# Mutational analysis of a nanobody designed against a Cryobacterium acyl carrier protein

Target acyl carrier protein: MNEQDARAAVHAAIGQVAPDVDTEDLVETSRLRQDLELDSLDFLRLIETISQATGVDVPERDYTQVSTVKGLVEYVAAHG

Starting nanobody (VHH): QVQLVESGGGVVQAGGSLRLSCAASGSGFSILLYAWYRQAPGNVRRLVAAIDSRTGRTNYEDSVRGRFTISRDNAENTVSLQMNSLKPEDTAIYYCNVMIEDLDTGPIGMSWGQGTQVTVSS

A model of the two together, with the target as the first chain:
Amino acid sequence: MNEQDARAAVHAAIGQVAPDVDTEDLVETSRLRQDLELDSLDFLRLIETISQATGVDVPERDYTQVSTVKGLVEYVAAHG
Amino acid sequence: QVQLVESGGGVVQAGGSLRLSCAASGSGFSILLYAWYRQAPGNVRRLVAAIDSRTGRTNYEDSVRGRFTISRDNAENTVSLQMNSLKPEDTAIYYCNVMIEDLDTGPIGMSWGQGTQVTVSS
């Protein structure tokens, strides 16, 4: 899918998992754990939410590619 | 570069208890999540319980909620699963799992133990 559609899906999933995060002010280089303060359970729920919304799965071997908002957006765009 | 060693499995009668333990060893990592999965014969591997290493927040499969308790010891890099009120349907191979972060760059990875058999007889 195109990058803007992937970004919209990722931002929606972040808002669903962490409703206190303001996705309108989301910086693309934000680190999911350190900057958005998602714990490891939130991260797993985020990956599942994206899979349900987009059909894009992030297998465990690819978790190293999706530690930031940008990385996750690029992954969904490339595989969607 | 993390190795996991499970222990504590075995055979127990229904209604009994077991405590599983898993120790992580290695260097250059920080553990973000400890988890236990299980796989019964003919079934897929499923999450049983997980605990965030920093916050201690937990998640449990519905069928074990209230009976199983996951705990961690960050100083020892160890996770445990206390399994009470065991039922025959809990029979499975139990796998220790950790989500790790590289201390230098922060890439996230996963590691798995070899599994330990738990058998609950009626």

On the target, the site combines a hydrophobic helical patch (L41, F43, L44), a polar rim (R33, Q34, D39, S40, D42) and a second helical stretch (E60, Y63, T64). Below, target residues are always labelled as such, and all others belong to the nanobody. Numbering is sequential along each chain and follows no antibody scheme.

All structures and binding changes are computed, not measured in the laboratory. Each design is made from and compared with the template, the best design so far, which is replaced only when predicted binding improves.

## 1. D52N/T58M

Predicted affinity for the D52N/T58M variant goes down. In CDR2 of the template, D52 lies against target D39 and hydrogen-bonds to the backbone and side chain of target S40, while T58 only grazes target L41. Asparagine removes a close pairing of negative charges, yet the variant cannot be placed reliably on the target. The carboxylate's hydrogen bonds may outweigh the repulsion, although T58M could share the blame.

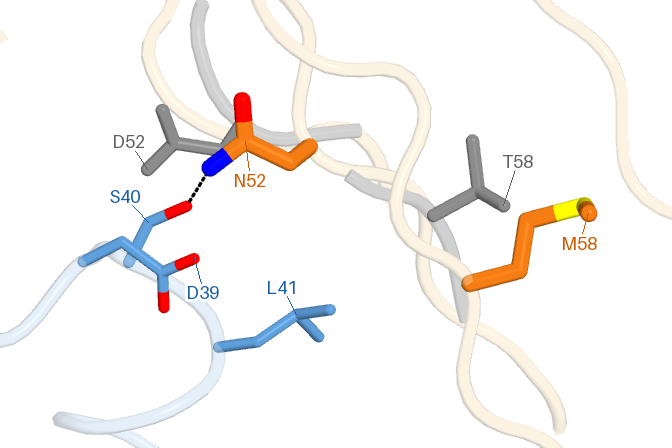
D52N/T58M beside target D39, S40 and L41, with old side chains in gray, new ones in orange and target residues in blue. Throughout, dashed lines are the polar contacts of just the one model drawn; only those that persist from model to model count as bonds in the text.

## 2. S53A

Engineered into the template, S53A is predicted to leave binding about the same. Neither serine nor alanine makes a lasting target contact from this CDR2 position, so the hydroxyl appears dispensable. The mutation is not retained.

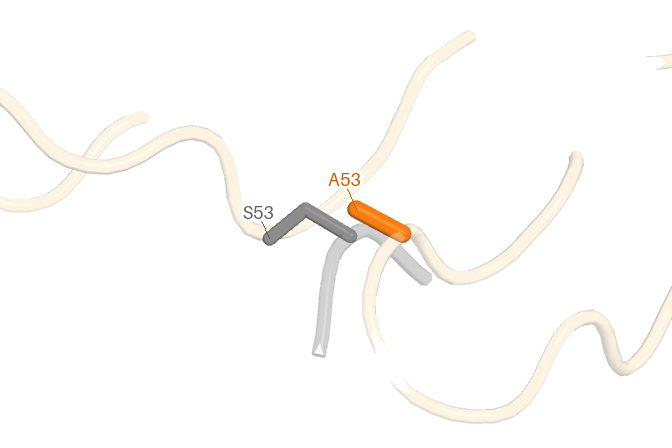
S53A, with no target residue near enough to draw.

## 3. L32N/D52R

Where L32N/D52R is made, modelled affinity falls sharply. L32 in CDR1 rests on target R33 and hydrogen-bonds through its backbone to target S40. Asparagine offers less nonpolar surface, and arginine at 52, although complementary in charge to target D39, cannot accept hydrogen bonds as aspartate does. Either change could explain why no dependable binding mode emerges.

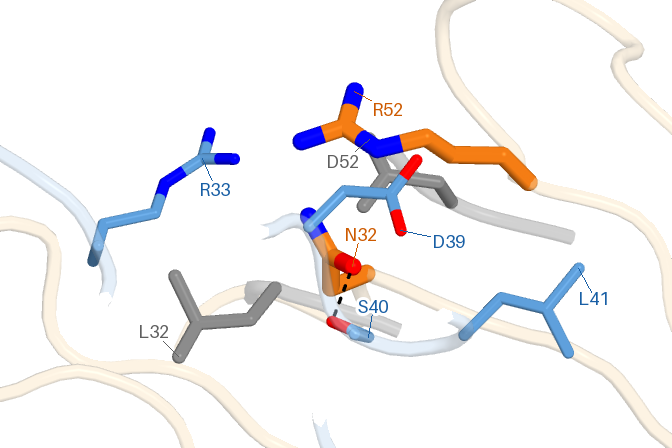
L32N/D52R near target R33, D39, S40 and L41.

## 4. R57Y/M99W

R57Y/M99W renders the nanobody a much weaker binder in the prediction. R57 in CDR2 forms salt bridges with target D39 and D42, and M99 in CDR3 sits against target F43 and L44. The new contacts are uncertain, but tyrosine gives up the charge and tryptophan may crowd the hydrophobic patch.

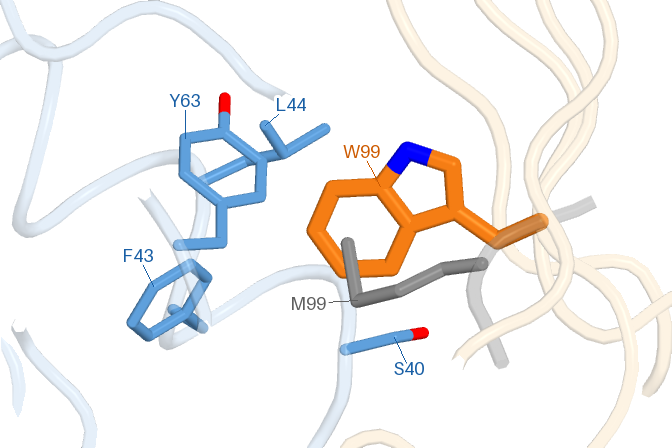
M99W among target S40, F43, L44 and Y63.

## 5. D52G/R54K

Computed affinity for D52G/R54K decreases. Glycine removes the side chain that bonds to target S40, whereas lysine keeps the charge of R54, a CDR2 residue that only brushes target D39. D52G is thus the likelier cause, although the mutations are not separated and the modelled complex is unreliable.

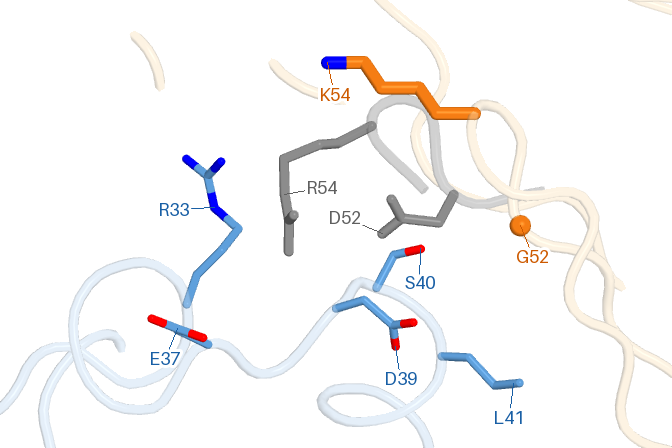
D52G/R54K with target R33, E37, D39, S40 and L41.

## 6. E101R

Introduced alone, E101R greatly loosens predicted binding. E101 in CDR3 makes a salt bridge with target R33 and a hydrogen bond with target Q34. Reversing its charge would set two arginines face to face, which plausibly explains why the variant finds no well-defined position on the target.

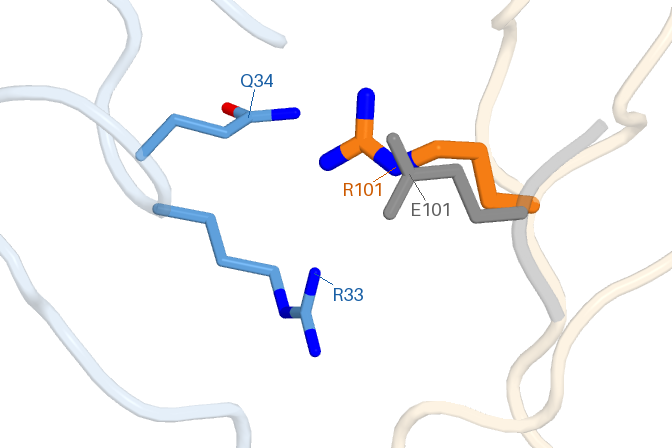
E101R laid onto the template's pose, beside target R33 and Q34.

## 7. M99Y

With M99Y, the nanobody's expected affinity drops. Methionine is flexible and nonpolar, a natural partner for target F43 and L44. The tyrosine's contacts cannot be established, but a rigid ring may adapt poorly to this surface, which would also fit the loss in the design containing M99W.

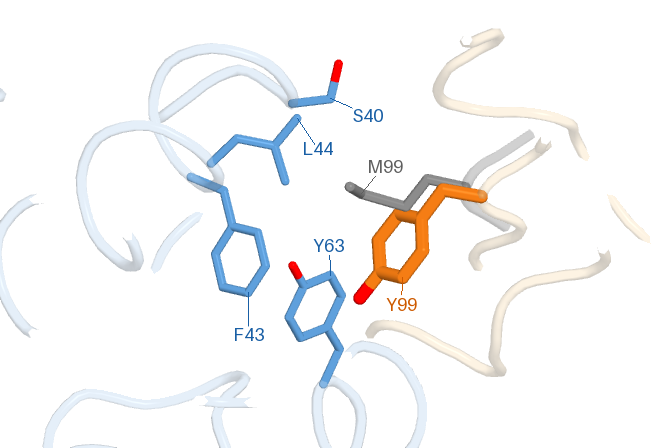
M99Y among target S40, F43, L44 and Y63.

## 8. Y34M/D102G

Y34M/D102G makes predicted binding neither appreciably stronger nor weaker. Position 34 in CDR1 and position 102 in CDR3 lack persistent target contacts before and after mutation, which probably explains why a ring and a charge can be spared. Neither change is kept.

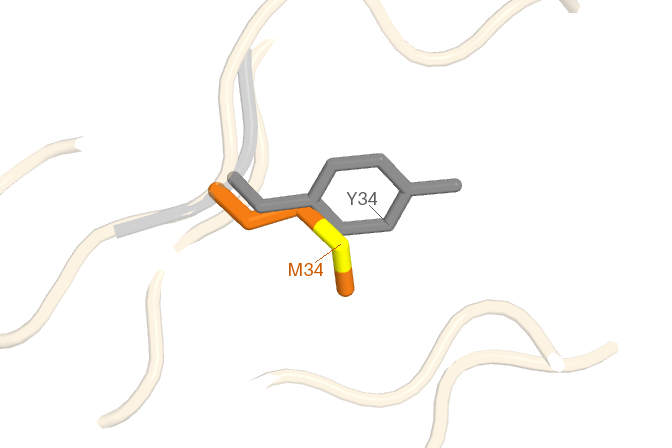
Y34M, with no target residue within drawing distance.

## 9. T58Y

Predicted affinity for the T58Y variant stays about the same. Tyrosine, like threonine, merely skims target L41, so the larger side chain appears to add no useful packing. The template keeps T58.

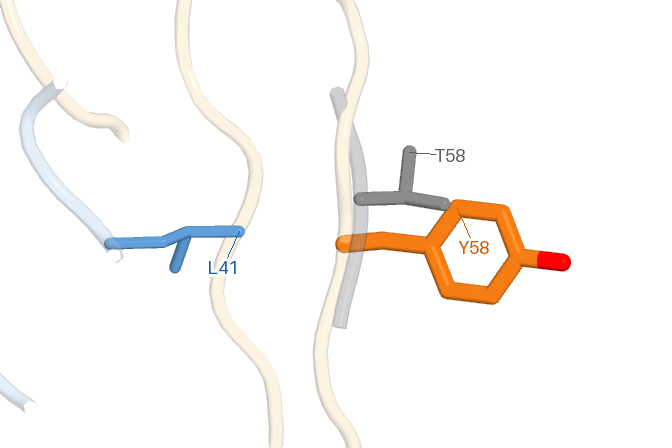
T58Y next to target L41.

## 10. L33A/E101R

Built into the template, L33A/E101R severely weakens modelled binding. L33 in CDR1 lies against target S40 and L41, which alanine is probably too short to cover, and no trustworthy complex results. Since E101R alone already causes a large loss, the cost of L33A remains unknown.

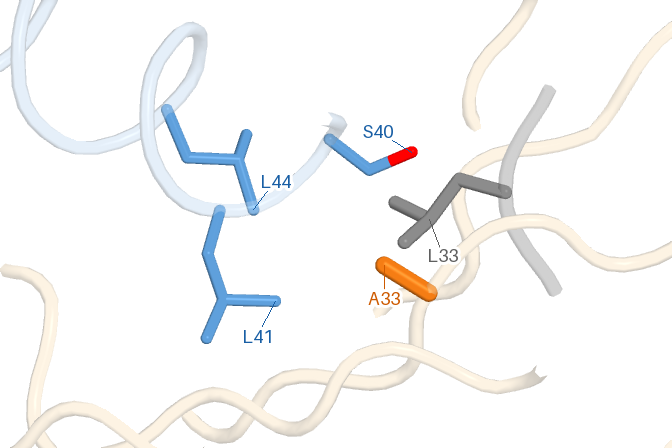
L33A facing target S40, L41 and L44.

## 11. E101R/M110F

Where E101R/M110F is made, computed affinity declines. The charge reversal opposite target R33 now accompanies a change at M110, which contacts target E60 and Y63 from CDR3. The loss is smaller than with E101R alone, so phenylalanine may compensate in part, but the bound geometry is too uncertain to show how.

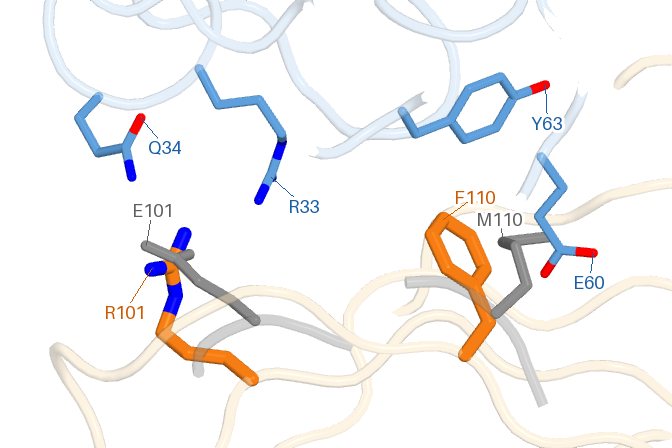
E101R/M110F with target R33, Q34, E60 and Y63.

## 12. G106H/M110V

G106H/M110V renders the nanobody a stronger predicted binder. In CDR3, H106 lightly touches target Q34, whereas glycine has no stable contact, and V110 keeps the packing against target E60 and Y63. A compact valine may make that contact at a lower cost in flexibility, and replacing glycine may stiffen the loop, but neither effect is isolated. This design becomes the template.

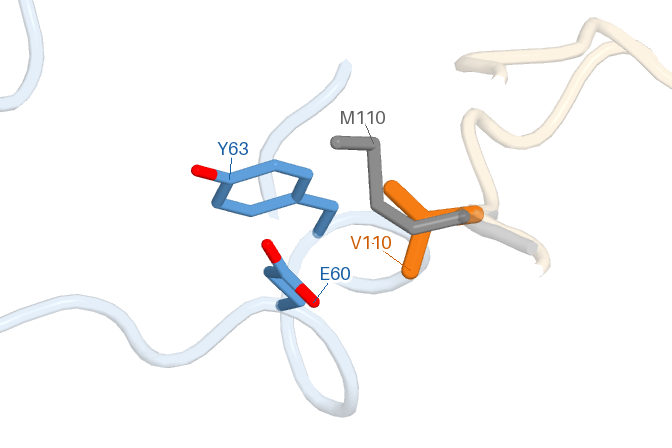
M110V against target E60 and Y63.

## 13. P107V/I108F

Predicted affinity for P107V/I108F goes down. In CDR3, valine preserves proline's contact with target T64, and F108 reaches target R33, F43 and S67 in addition to isoleucine's partner, target Y63. Meanwhile M99 loses target L44 and gains target S40. That shift, or a poor fit of valine in the loop, may offset the ring's broader packing, but the contacts do not settle the matter.

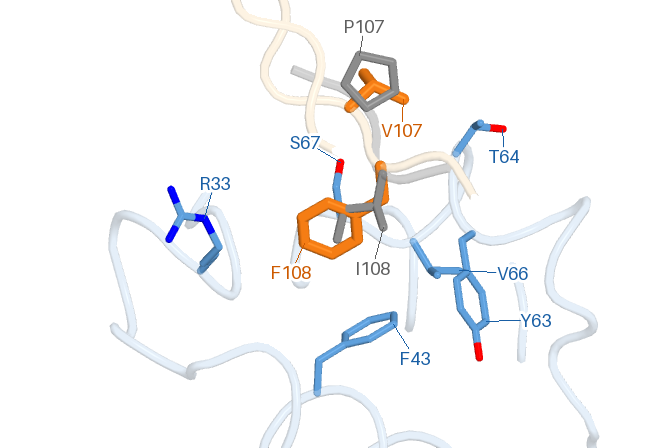
P107V/I108F near target R33, F43, Y63, T64 and S67.

## 14. P107Q

Engineered into the template, P107Q tightens predicted binding. Glutamine rests on target T64 as proline does, and neighbouring I108 gains a backbone hydrogen bond to that residue. Glutamine may let the backbone settle into a better bonding geometry; removing proline does not guarantee this, since the bond is not gained with P107V/I108F. P107Q is carried forward.

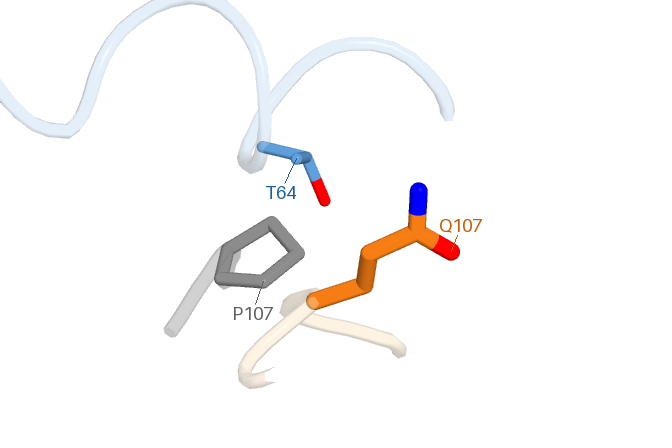
P107Q beside target T64.

## 15. N59W

With N59W, modelled affinity falls steeply. Both side chains contact target L41 from CDR2, but in the variant R57 no longer packs against target D39. The bulky indole may disturb the nearby arginine, although this contact change only partly accounts for so large a loss.

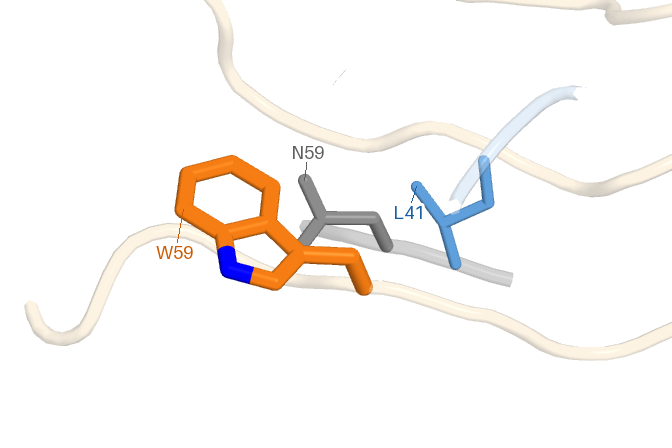
N59W against target L41.

## 16. R57K

R57K leaves the nanobody far less able to bind, according to the prediction. R57 lies along target D39 and L41 and forms salt bridges with target D39 and D42, despite the nearby positive charge of target R45. Lysine conserves the charge, yet yields no convincing complex. This suggests that spanning both carboxylates requires arginine's reach and broad guanidinium group.

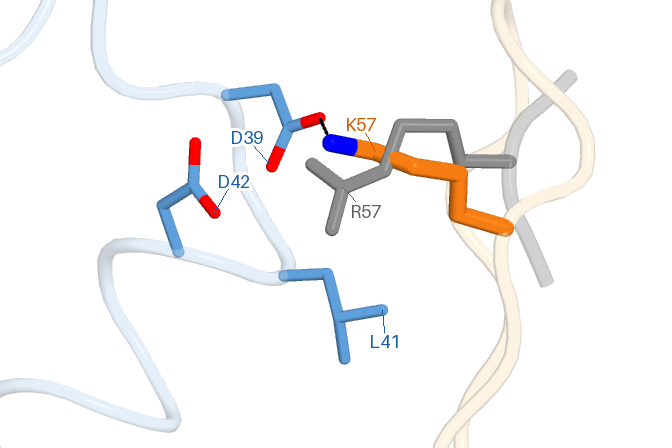
R57K with target D39, L41 and D42.

## 17. L33I/D52Y

Expected affinity for L33I/D52Y drops greatly. Isoleucine moves the branch point of a side chain that meets target S40 and L41, while tyrosine puts a large ring where D52 bonds to target S40. The variant's placement is unresolved. Every design lacking D52 so far fares worse, which points to the aspartate, although each carries a second mutation.

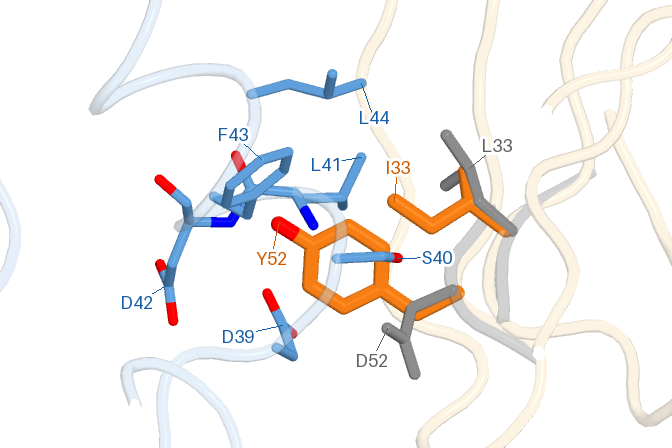
L33I/D52Y laid onto the template's pose, near target D39 through L44.

## 18. L32F/I108F

Introduced together, L32F/I108F strengthens computed binding. F32 retains leucine's contact with target R33 and its backbone hydrogen bond to target S40, and adds packing against target D39, S40 and F43. F108 extends from target Y63 to target R33, F43 and S67, with its backbone bonded to that of target T64. Elsewhere, S30 and the I31 backbone gain hydrogen bonds to target R33, and R54 gains one to the backbone of target E37, while L33 loses target L41.

Both rings thus converge on target R33 and F43, whose flat side chains suit aromatic partners. Because I108F also appears in the weaker design 13, any benefit from it may depend on residue 32 or 107. Both mutations enter the template.

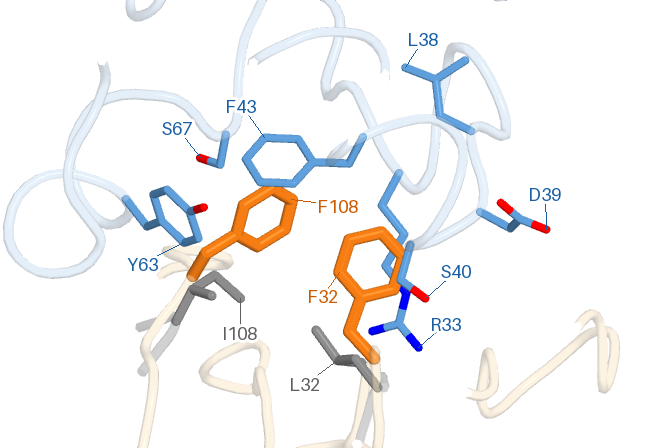
L32F/I108F around target R33, D39, S40, F43, Y63 and S67.

## 19. S53P

Where S53P is made, predicted affinity plunges. Serine's marginal contact with target R33 disappears, as do the hydrogen bonds from I31 to target R33, R54 to target E37 and H106 to target S67. Since alanine is tolerated here in the starting design, the likely cause is proline's constraint on the CDR2 backbone, with effects spreading to the other loops.

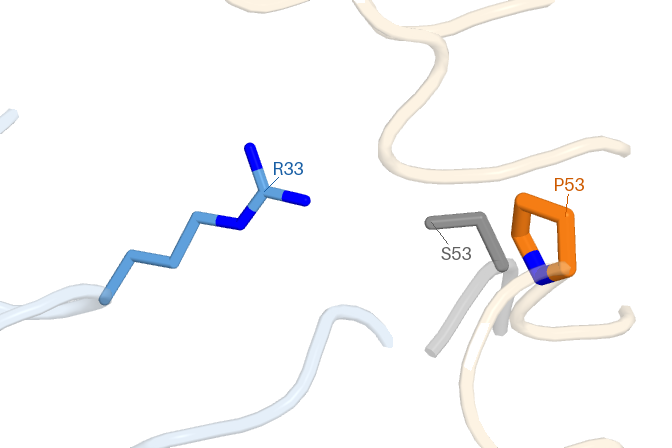
S53P near target R33.

## What the predictions favor

The best design overall is design 18, which carries L32F/G106H/P107Q/I108F/M110V. It is predicted to bind far better than the starting nanobody, and its interface is modelled with confidence.

Final sequence: QVQLVESGGGVVQAGGSLRLSCAASGSGFSIFLYAWYRQAPGNVRRLVAAIDSRTGRTNYEDSVRGRFTISRDNAENTVSLQMNSLKPEDTAIYYCNVMIEDLDTHQFGVSWGQGTQVTVSS

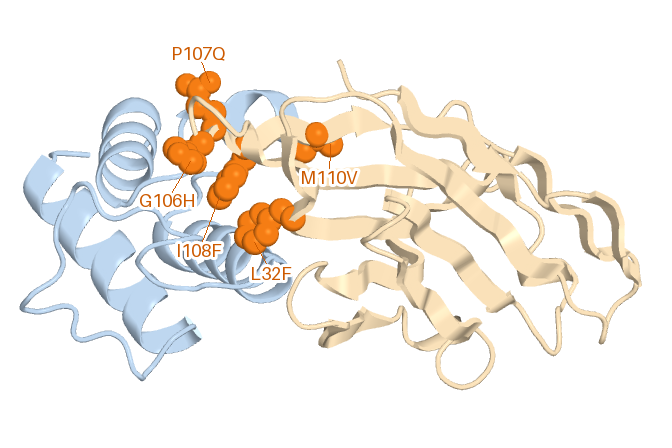
The final complex, with the target in pale blue, the nanobody in pale orange and side chains that differ from the start as orange spheres.

The predictions favor three charged anchors: arginine at 57 for target D39 and D42, glutamate at 101 for target R33 and Q34, and, on less direct evidence, aspartate at 52 for target S40. Between them, they favor phenylalanines at both 32 and 108 around target R33 and F43, and a flexible methionine at 99 against target F43, L44 and Y63. Along CDR3, glutamine suits position 107 beside target T64. Histidine at 106, which in the final complex engages target R31 and S67, is favored jointly with valine at 110, against target E60 and Y63.

Positions 34, 58 and 102 tolerate the changes in designs 8 and 9 without predicted gain. The predictions argue against a positive charge at 101, even the conservative lysine at 57, large aromatic side chains at 59 or 99, and proline at 53.